This is a review of a 79-residue minibinder designed against a helix-turn-helix type 11 domain-containing protein from Staphylococcaceae; the sequence used may be one domain of the full protein. Helix-turn-helix domains are best known for binding DNA.

The target sequence is: MNRSHRLLSIYTRLLKRKELDKLELSTEFKVSERTIIRDIQEIRNYFYDNDEWIEKKEIYYDYVNCKYSIKNGREINF

The starting design is: MSKLERQLYSMFRFFSKYFSEKEAELLYKVLMMVISGNSEKEIKSFIKTYPPDDASLAAIFYEALELIIEEFKEALKKQ

Modelled complex:
Amino acid sequence: MNRSHRLLSIYTRLLKRKELDKLELSTEFKVSERTIIRDIQEIRNYFYDNDEWIEKKEIYYDYVNCKYSIKNGREINF
Amino acid sequence: MSKLERQLYSMFRFFSKYFSEKEAELLYKVLMMVISGNSEKEIKSFIKTYPPDDASLAAIFYEALELIIEEFKEALKKQ
Repeated sequence: MNRSHRLLSIYTRLLKRKELDKLELSTEFKVSERTIIRDIQEIRNYFYDNDEWIEKKEIYYDYVNCKYSIKNGREINF
Repeated sequence: MSKLERQLYSMFRFFSKYFSEKEAELLYKVLMMVISGNSEKEIKSFIKTYPPDDASLAAIFYEALELIIEEFKEALKKQ
């Protein structure tokens, strides 16, 4: 599965508010966990570069459950 | 460069890295339709006339495109 398809899949799942396990993504797309981390960082960069134009979105990493998810910056539940 | 042009360029630049040439062309045309004020019905109808190169990618491509359109519409409301 190529990089374009992988990044689009991760992007769409995050925007649909799914929780994404890093190891499961690595297994599904047959890439290293390091590659998944890079993909997440690239999507973070997109949100950061466009925070002037779209609602700020942050990708949260739950260290206990090892899952990525997206949260709006104004809806902090801590 | 105008505010709208900078916004379109920034969004297009990011997604064009991941789309085929045909898919990037579709994205550009759809964003221009949003700018021109075309209705959601008109845009969805246009997208259906633009078949994907790879059927296995079609579902994720259309899903991603719909989300990108919504982000772009939200950005225009902030203008």

The starting design is a small helical protein, and its helices are numbered here from the N-terminus. It has no confident placement on the target, so at the outset there are no contacts to reason from, only the chemistry of its side chains. Every structure and every outcome below is computed, resting on how a structure prediction model judges each variant's interface; nothing has been measured, and whether any of these designs really binds is unknown. Each variant is built on the running best, which changes only when a variant is predicted to improve on it.

## Variant 1: F15D/A75R

F15D sits in binder helix 1 and A75R in binder helix 4. In the F15D/A75R variant, predicted recognition of the target is poorer. The first mutation trades a large aromatic ring for a small negative charge; the second trades a methyl group for a long, positively charged chain. Neither position has a trustworthy contact before or after, so the model does not show which change matters. Losing the greasy ring at 15 may be part of the cost. The starting design remains the running best.

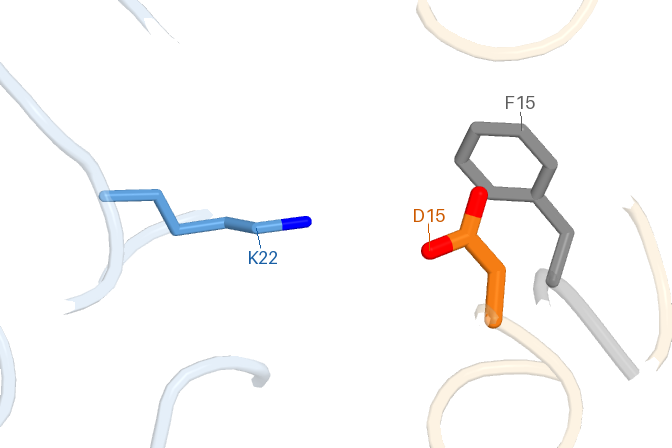
F15D in close-up, with the old binder laid onto the new pose: old side chain gray, new one orange, target residue K22 blue. Dashes in these pictures mark polar contacts in a single prediction; the description keeps to bonds found in a majority of the models.

## Variant 2: F15I/E63M

Here F15I changes helix 1 again, and E63M changes helix 4. So, the F15I/E63M variant versus the running best: the variant is predicted to bind weaker. Isoleucine keeps position 15 hydrophobic but gives up the flat aromatic ring, while methionine removes a negative charge at 63. The pose is still not confident, so the contacts cannot divide the blame between the two. The running best is unchanged.

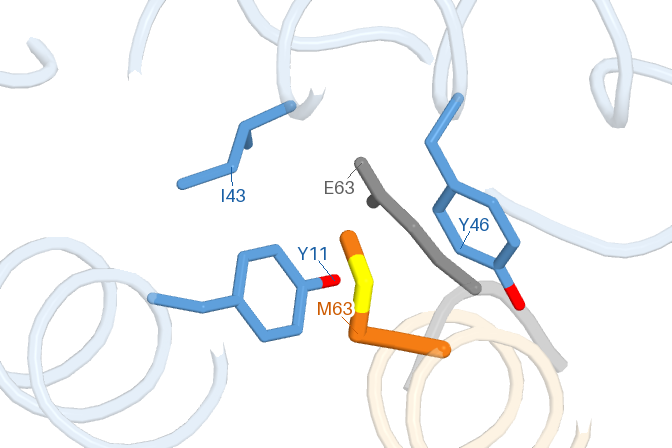
E63M in close-up, with the old binder laid onto the new pose and target residues Y11, I43 and Y46 drawn.

## Variant 3: F19L/A75L

F19L lies in the loop after helix 1, and A75L lies in helix 4. With F19L/A75L in place, the binder is predicted to match the running best. Some contacts can now be read: the binder's L19 lightly grazes S4 and L8 of the target, and L75 rests against the target's W53. A leucine beside a tryptophan is sensible hydrophobic chemistry, yet it brings no predicted gain, and the contacts do not say why. The variant is not carried forward.

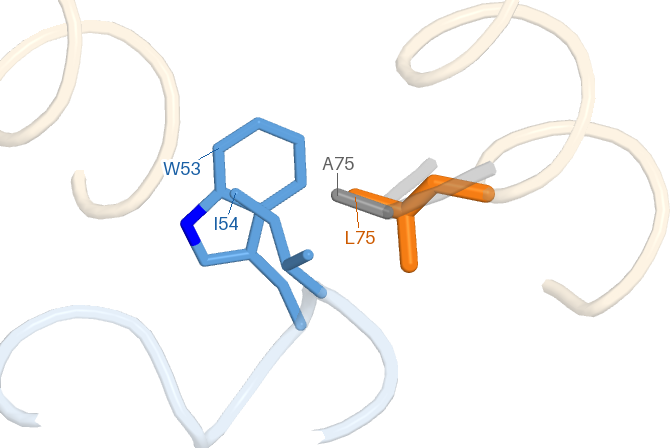
A75L in close-up, with target residues W53 and I54 drawn.

## Variant 4: F15R/I60L

F15R is in helix 1 and I60L in helix 4. In the F15R/I60L variant, recognition of the target is predicted to be poorer. I60L is a gentle swap between two hydrophobic side chains of similar size. F15R is drastic, replacing an aromatic ring with a positive charge, and is perhaps the more likely source of the loss. With no reliable pose on either side of the change, that stays a guess. The running best stands.

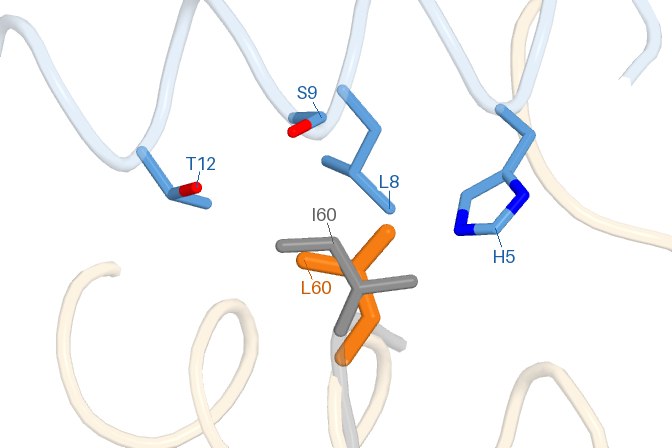
I60L in close-up, with target residues H5, L8, S9 and T12 drawn.

## Variant 5: Q7M/F19W/E71Q

Three mutations arrive together: Q7M in helix 1, F19W in the following loop and E71Q in helix 4. So, the Q7M/F19W/E71Q variant versus the running best: the variant is expected to bind weaker. Q7M swaps a polar chain for a greasy one, F19W enlarges an aromatic, and E71Q keeps the approximate shape of glutamate but deletes its charge. None of the three has a dependable contact, so no single mutation can be held responsible. The running best is kept.

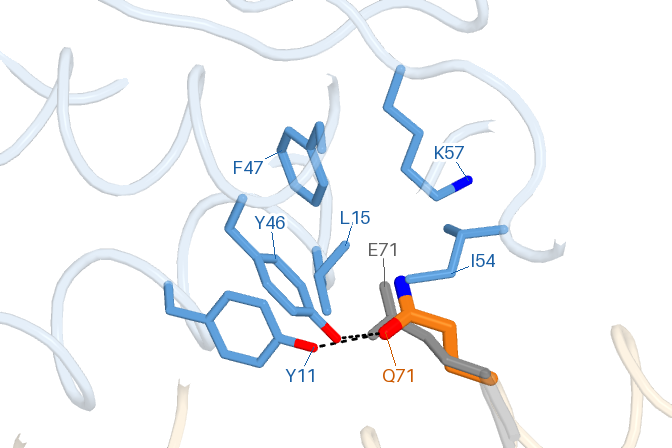
E71Q in close-up, with target residues Y11, L15, Y46, F47, I54 and K57 drawn.

## Variant 6: F15H/F19L

F15H is in helix 1, and F19L returns in the loop, this time without A75L. With F15H/F19L in place, the binder is predicted to underperform the running best. Histidine is still a ring, but a smaller and more polar one than phenylalanine. Because F19L was roughly neutral in its earlier pairing, F15H is the likelier culprit, although the pose is too uncertain to confirm it. The running best does not move.

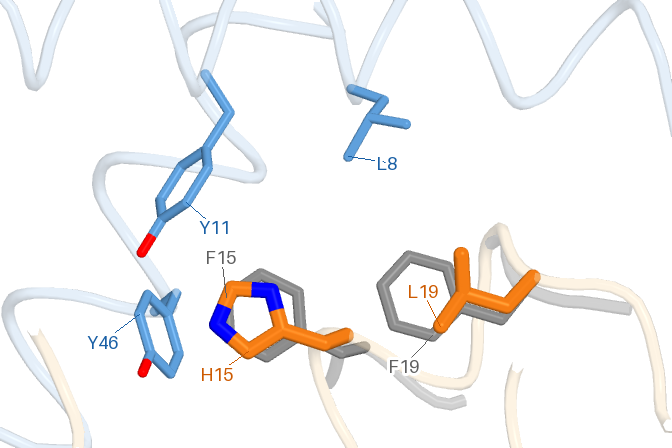
F15H and F19L in close-up, with target residues L8, Y11 and Y46 drawn.

## Variant 7: F14K/F19W/L67M

F14K is in helix 1, F19W in the loop and L67M in helix 4. In the F14K/F19W/L67M variant, predicted recognition of the target is poorer. L67M exchanges one flexible hydrophobic chain for another, whereas F14K puts a positive charge where an aromatic ring had been. That loss of greasy surface may hurt, but no contact is confidently placed and the mutations are not separated. The running best is unchanged.

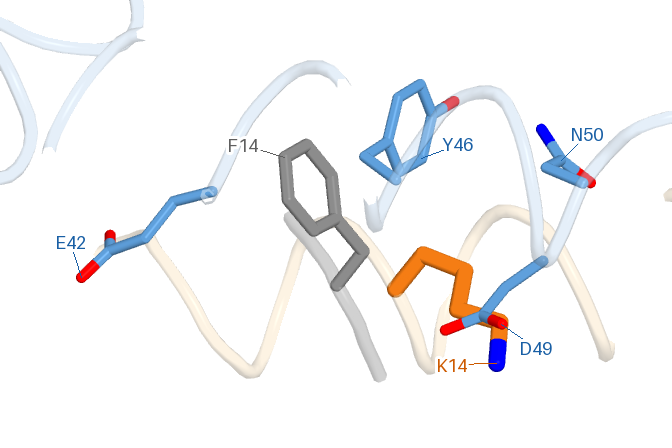
F14K in close-up, with target residues E42, Y46, D49 and N50 drawn.

## Variant 8: L57T/I60F

Both mutations fall in helix 4: L57T near its start and I60F one turn later. So, the L57T/I60F variant versus the running best: the variant is predicted to bind weaker. L57T shortens the side chain and makes it more polar, while I60F adds bulk and an aromatic ring. Either could disturb a fitted surface, but the contacts are not resolved well enough to tell. The running best stays put.

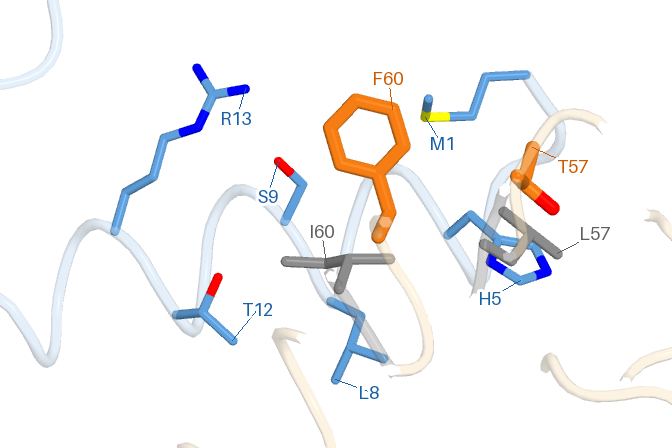
I60F and L57T in close-up, with target residues M1, H5, L8, S9, T12 and R13 drawn.

## Variant 9: A64T/E74R

A64T and E74R both sit in helix 4, about three turns apart. With A64T/E74R in place, the binder is predicted to outperform the running best by a wide margin. The binder's T64 now rests against the target's Y11, where alanine had no dependable contact. R74, which reverses a charge, makes no steady contact of its own. One new contact seems too little to explain so large a change, and the two mutations are not tested apart. This variant becomes the running best.

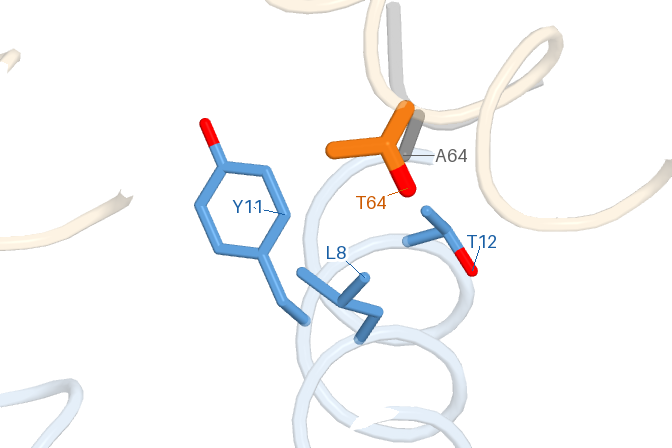
A64T in close-up, with target residues L8, Y11 and T12 drawn.

## Variant 10: Q7M/M11T

Q7M and M11T sit one turn apart in helix 1. In the Q7M/M11T variant, recognition of the target is predicted to be better. Before the change, Q7 hydrogen-bonds to the target's N50 and lies against W53, while M11 only brushes Y46 and N50. Afterwards M7 keeps W53 but gives up the hydrogen bond, and T11 also reaches W53. Nearby, the binder's R6 gains a salt bridge to the target's E52, while L57 lets go of H5 and Q79 lets go of W53. The new pairing of opposite charges may help outweigh what is lost. The variant is carried forward as the running best.

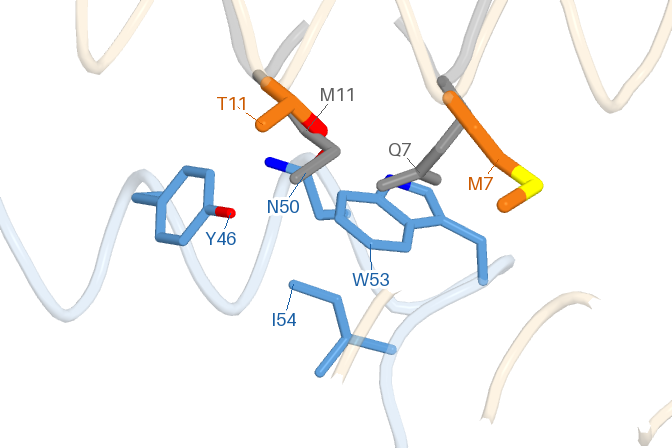
Q7M and M11T in close-up, with target residues Y46, N50, W53 and I54 drawn.

## Variant 11: Y18V/F61Y/E63D

Y18V is near the end of helix 1; F61Y and E63D are in helix 4. So, the Y18V/F61Y/E63D variant versus the running best: the variant is predicted to bind far weaker. Y18 starts out packed on the target's S4, L7 and L8, with a backbone hydrogen bond to S4 and another hydrogen bond to E42. V18 keeps all of these except the bond to E42, which valine's purely hydrocarbon side chain cannot replace; that loss probably contributes. Meanwhile Y61 gains contact with L8, and D63 keeps the salt bridge to K16 but no longer touches T12. Elsewhere, S10 loses its hydrogen bond to N50 and F14 its contact with L7, despite new contacts from L57, T64 and E71. The running best holds.

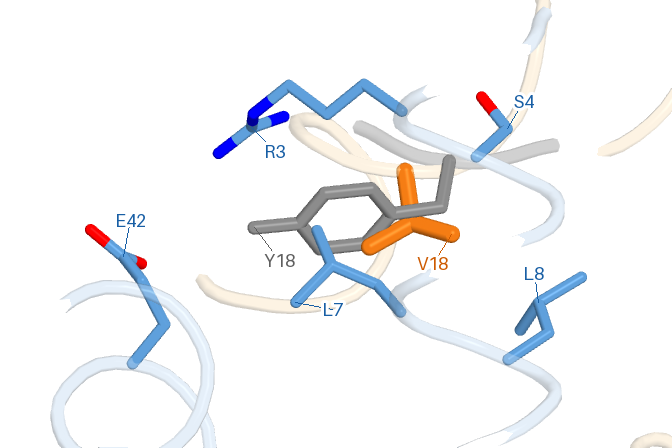
Y18V in close-up, with target residues R3, S4, L7, L8 and E42 drawn.

## Variant 12: Y50Q/E63D

Y50Q is in a binder loop, and E63D comes back in helix 4. With Y50Q/E63D in place, the binder is predicted to match the running best. Position 50 has no steady target contact with either residue. E63 begins with a salt bridge to the target's K16 and a contact with T12, and D63 keeps neither. The pose shifts: F14, F15 and Y18 each lose a contact, while R6 and M7 settle against E52 and S10 hydrogen-bonds to Y46. These gains may roughly offset the losses. The running best is retained.

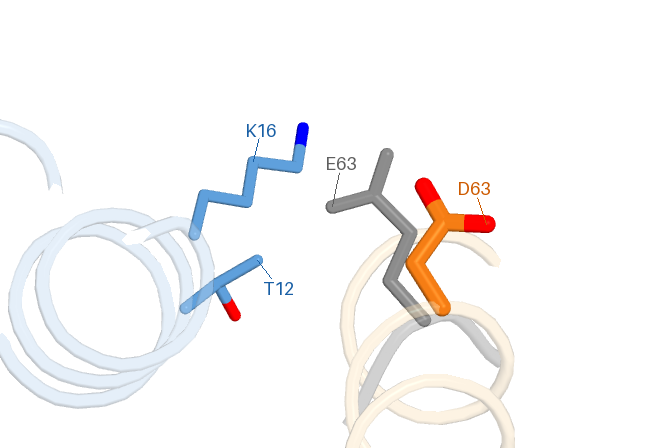
E63D in close-up, with target residues T12 and K16 drawn.

## Variant 13: M7F/F15L

Both mutations are in helix 1, two turns apart. In the M7F/F15L variant, predicted recognition of the target is poorer. F7 touches more of the target than M7 did, adding Y46 and N50 to W53. L15 goes the other way: F15 packs against L8, Y11 and Y46, and leucine manages only a light touch on L8. The smaller, non-aromatic side chain probably fills this spot less well. The pose also shifts, so M7F cannot be judged separately. The running best remains.

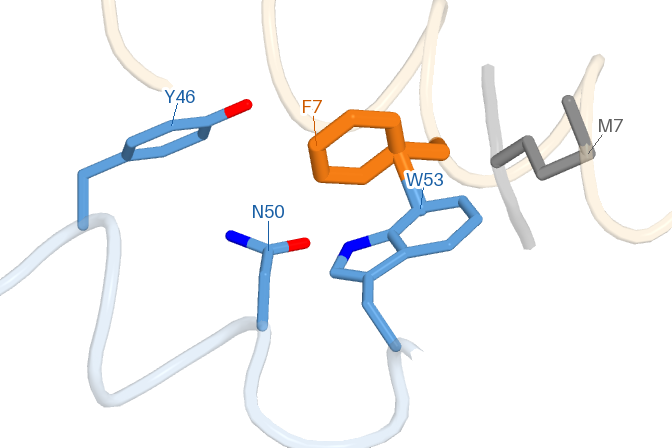
M7F in close-up, with the old binder laid onto the new pose and target residues Y46, N50 and W53 drawn.

## Variant 14: F19M/F61Y/K78L

F19M is in the loop, F61Y in the middle of helix 4 and K78L near its end. So, the F19M/F61Y/K78L variant versus the running best: the variant is predicted to bind tighter. M19 rests on the target's S4, where F19 had rested on L8, and Y61 now covers L8 instead. Position 78 only skims E55, before and after. As the pose shifts, the binder's K3 forms a salt bridge with E52 and R6 lies closer against the same residue; F14 loses L7, F15 loses Y46 and Y18 loses its backbone hydrogen bond to S4. The extra positive charge beside E52 is a plausible source of the gain, but the three mutations are not separated. This is the new running best.

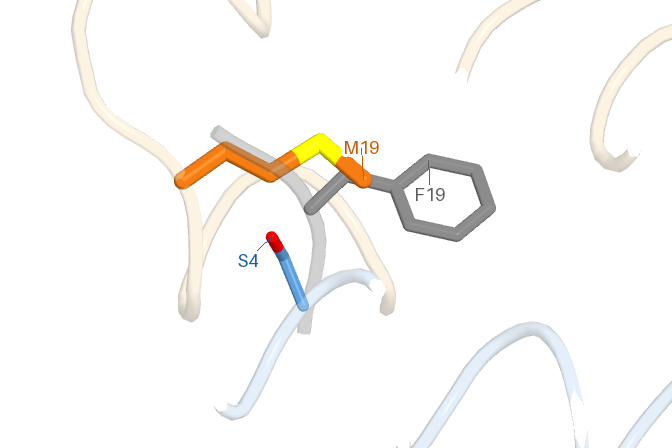
F19M in close-up, with the old binder laid onto the new pose and target residue S4 drawn.

## Variant 15: F15N/E23H

F15N is in helix 1 and E23H in helix 2. With F15N/E23H in place, the binder is predicted to underperform the running best by a wide margin. F15 had been packed among the target's L7, L8 and Y11, and E23 had hydrogen-bonded to N2. After the change neither position is confidently placed. A small polar amide is a poor match for that greasy pocket, which likely explains part of the loss, though E23H may add to it. The running best is unchanged.

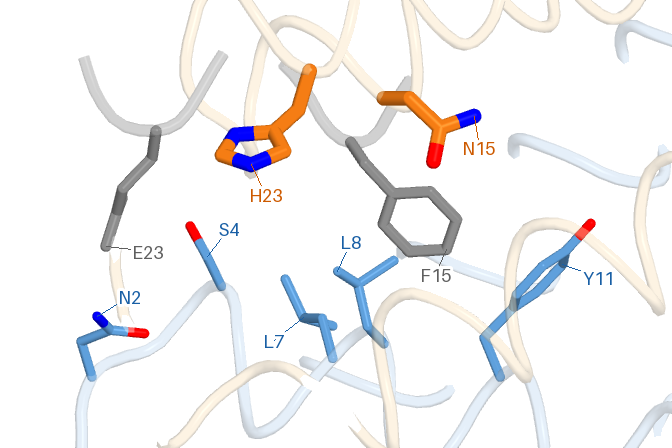
F15N and E23H in close-up, with target residues N2, S4, L7, L8 and Y11 drawn.

## Variant 16: L57V/F72Y

Both mutations are conservative and both are in helix 4. In the L57V/F72Y variant, recognition of the target is predicted to be intact. V57 still packs on the target's H5, as L57 did, and Y72 still packs on I54, as F72 did. Two contacts disappear elsewhere: T11's backbone hydrogen bond to Y46 and T64's contact with L8. Similar size and greasiness at the mutated positions probably keep the balance. With no predicted gain, the variant is set aside.

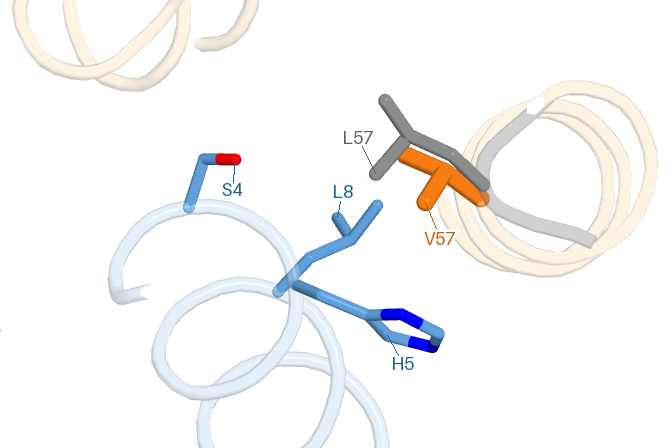
L57V in close-up, with target residues S4, H5 and L8 drawn.

## Variant 17: T11W/L57H

T11W is in helix 1 and L57H at the start of helix 4. So, the T11W/L57H variant versus the running best: the variant is predicted to bind far weaker. T11 had packed on the target's Y11 and made a backbone hydrogen bond to Y46; W11 instead lies on W53 and I54. H57 keeps H5 and adds S4. The pose shifts, and K3 and R6 leave E52 for W53. Giving up those opposite-charge contacts probably costs more than the added aromatic surface returns. The running best survives.

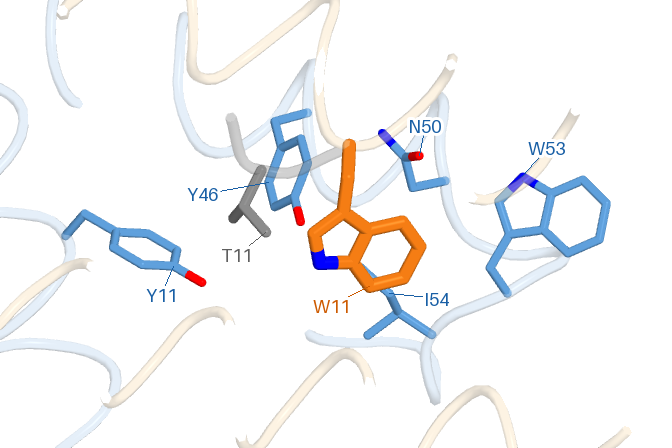
T11W in close-up, with target residues Y11, Y46, N50, W53 and I54 drawn.

## The best design and what the target wants

The overall best is the F19M/F61Y/K78L variant, which also carries A64T/E74R and Q7M/M11T. It is predicted to be far better than the starting design, and its modelled interface is confident.

The final design is: MSKLERMLYSTFRFFSKYMSEKEAELLYKVLMMVISGNSEKEIKSFIKTYPPDDASLAAIYYETLELIIEEFKRALKLQ

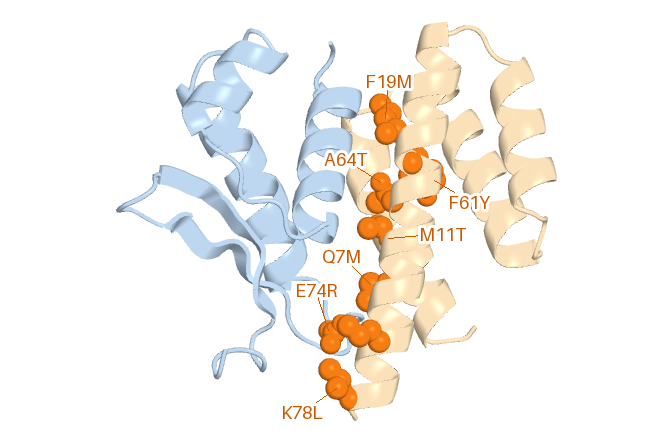
The whole final complex, with the target pale blue, the binder pale orange and the side chains that differ from the start shown as orange spheres.

The predictions favor a binder that lays helices 1 and 4 on the target. The clearest demand is at position 15, where phenylalanine packs on L7, L8 and Y11. Aspartate, isoleucine, arginine, histidine, leucine and asparagine all appear there in variants predicted to be worse. Each came with another mutation, but the pattern favors keeping a large aromatic. F14, beside E42, I43 and Y46, also looks worth keeping greasy, though its only replacement, lysine, was tested in company.

Y18 seems to need both its ring and its hydroxyl, since it packs on R3, S4 and L7 and hydrogen-bonds to E42. At the start of helix 1, K3 and R6 call for positive charge to meet E52. Methionine at 7 suits E52 and W53, and a small threonine at 11 looks safer than tryptophan.

On helix 4, the predictions favor a modest hydrophobic at 57, where valine does as well as leucine, and T64 against L8 and Y11. E63 pairs with K16, but aspartate appears without a predicted penalty in one variant, so this position may be forgiving. E71 pairs with R17 and K57, and R74 with E55, though each also sits near a like charge. I68, F72, A75 and L76 supply greasy contact around W53 and I54. In the loop, methionine or leucine at 19 looks more promising than tryptophan.

What to avoid, on these predictions, is polarity or charge at 15, loss of the tyrosine at 18, and bulk at 11 that may pull the lysine and arginine away from E52.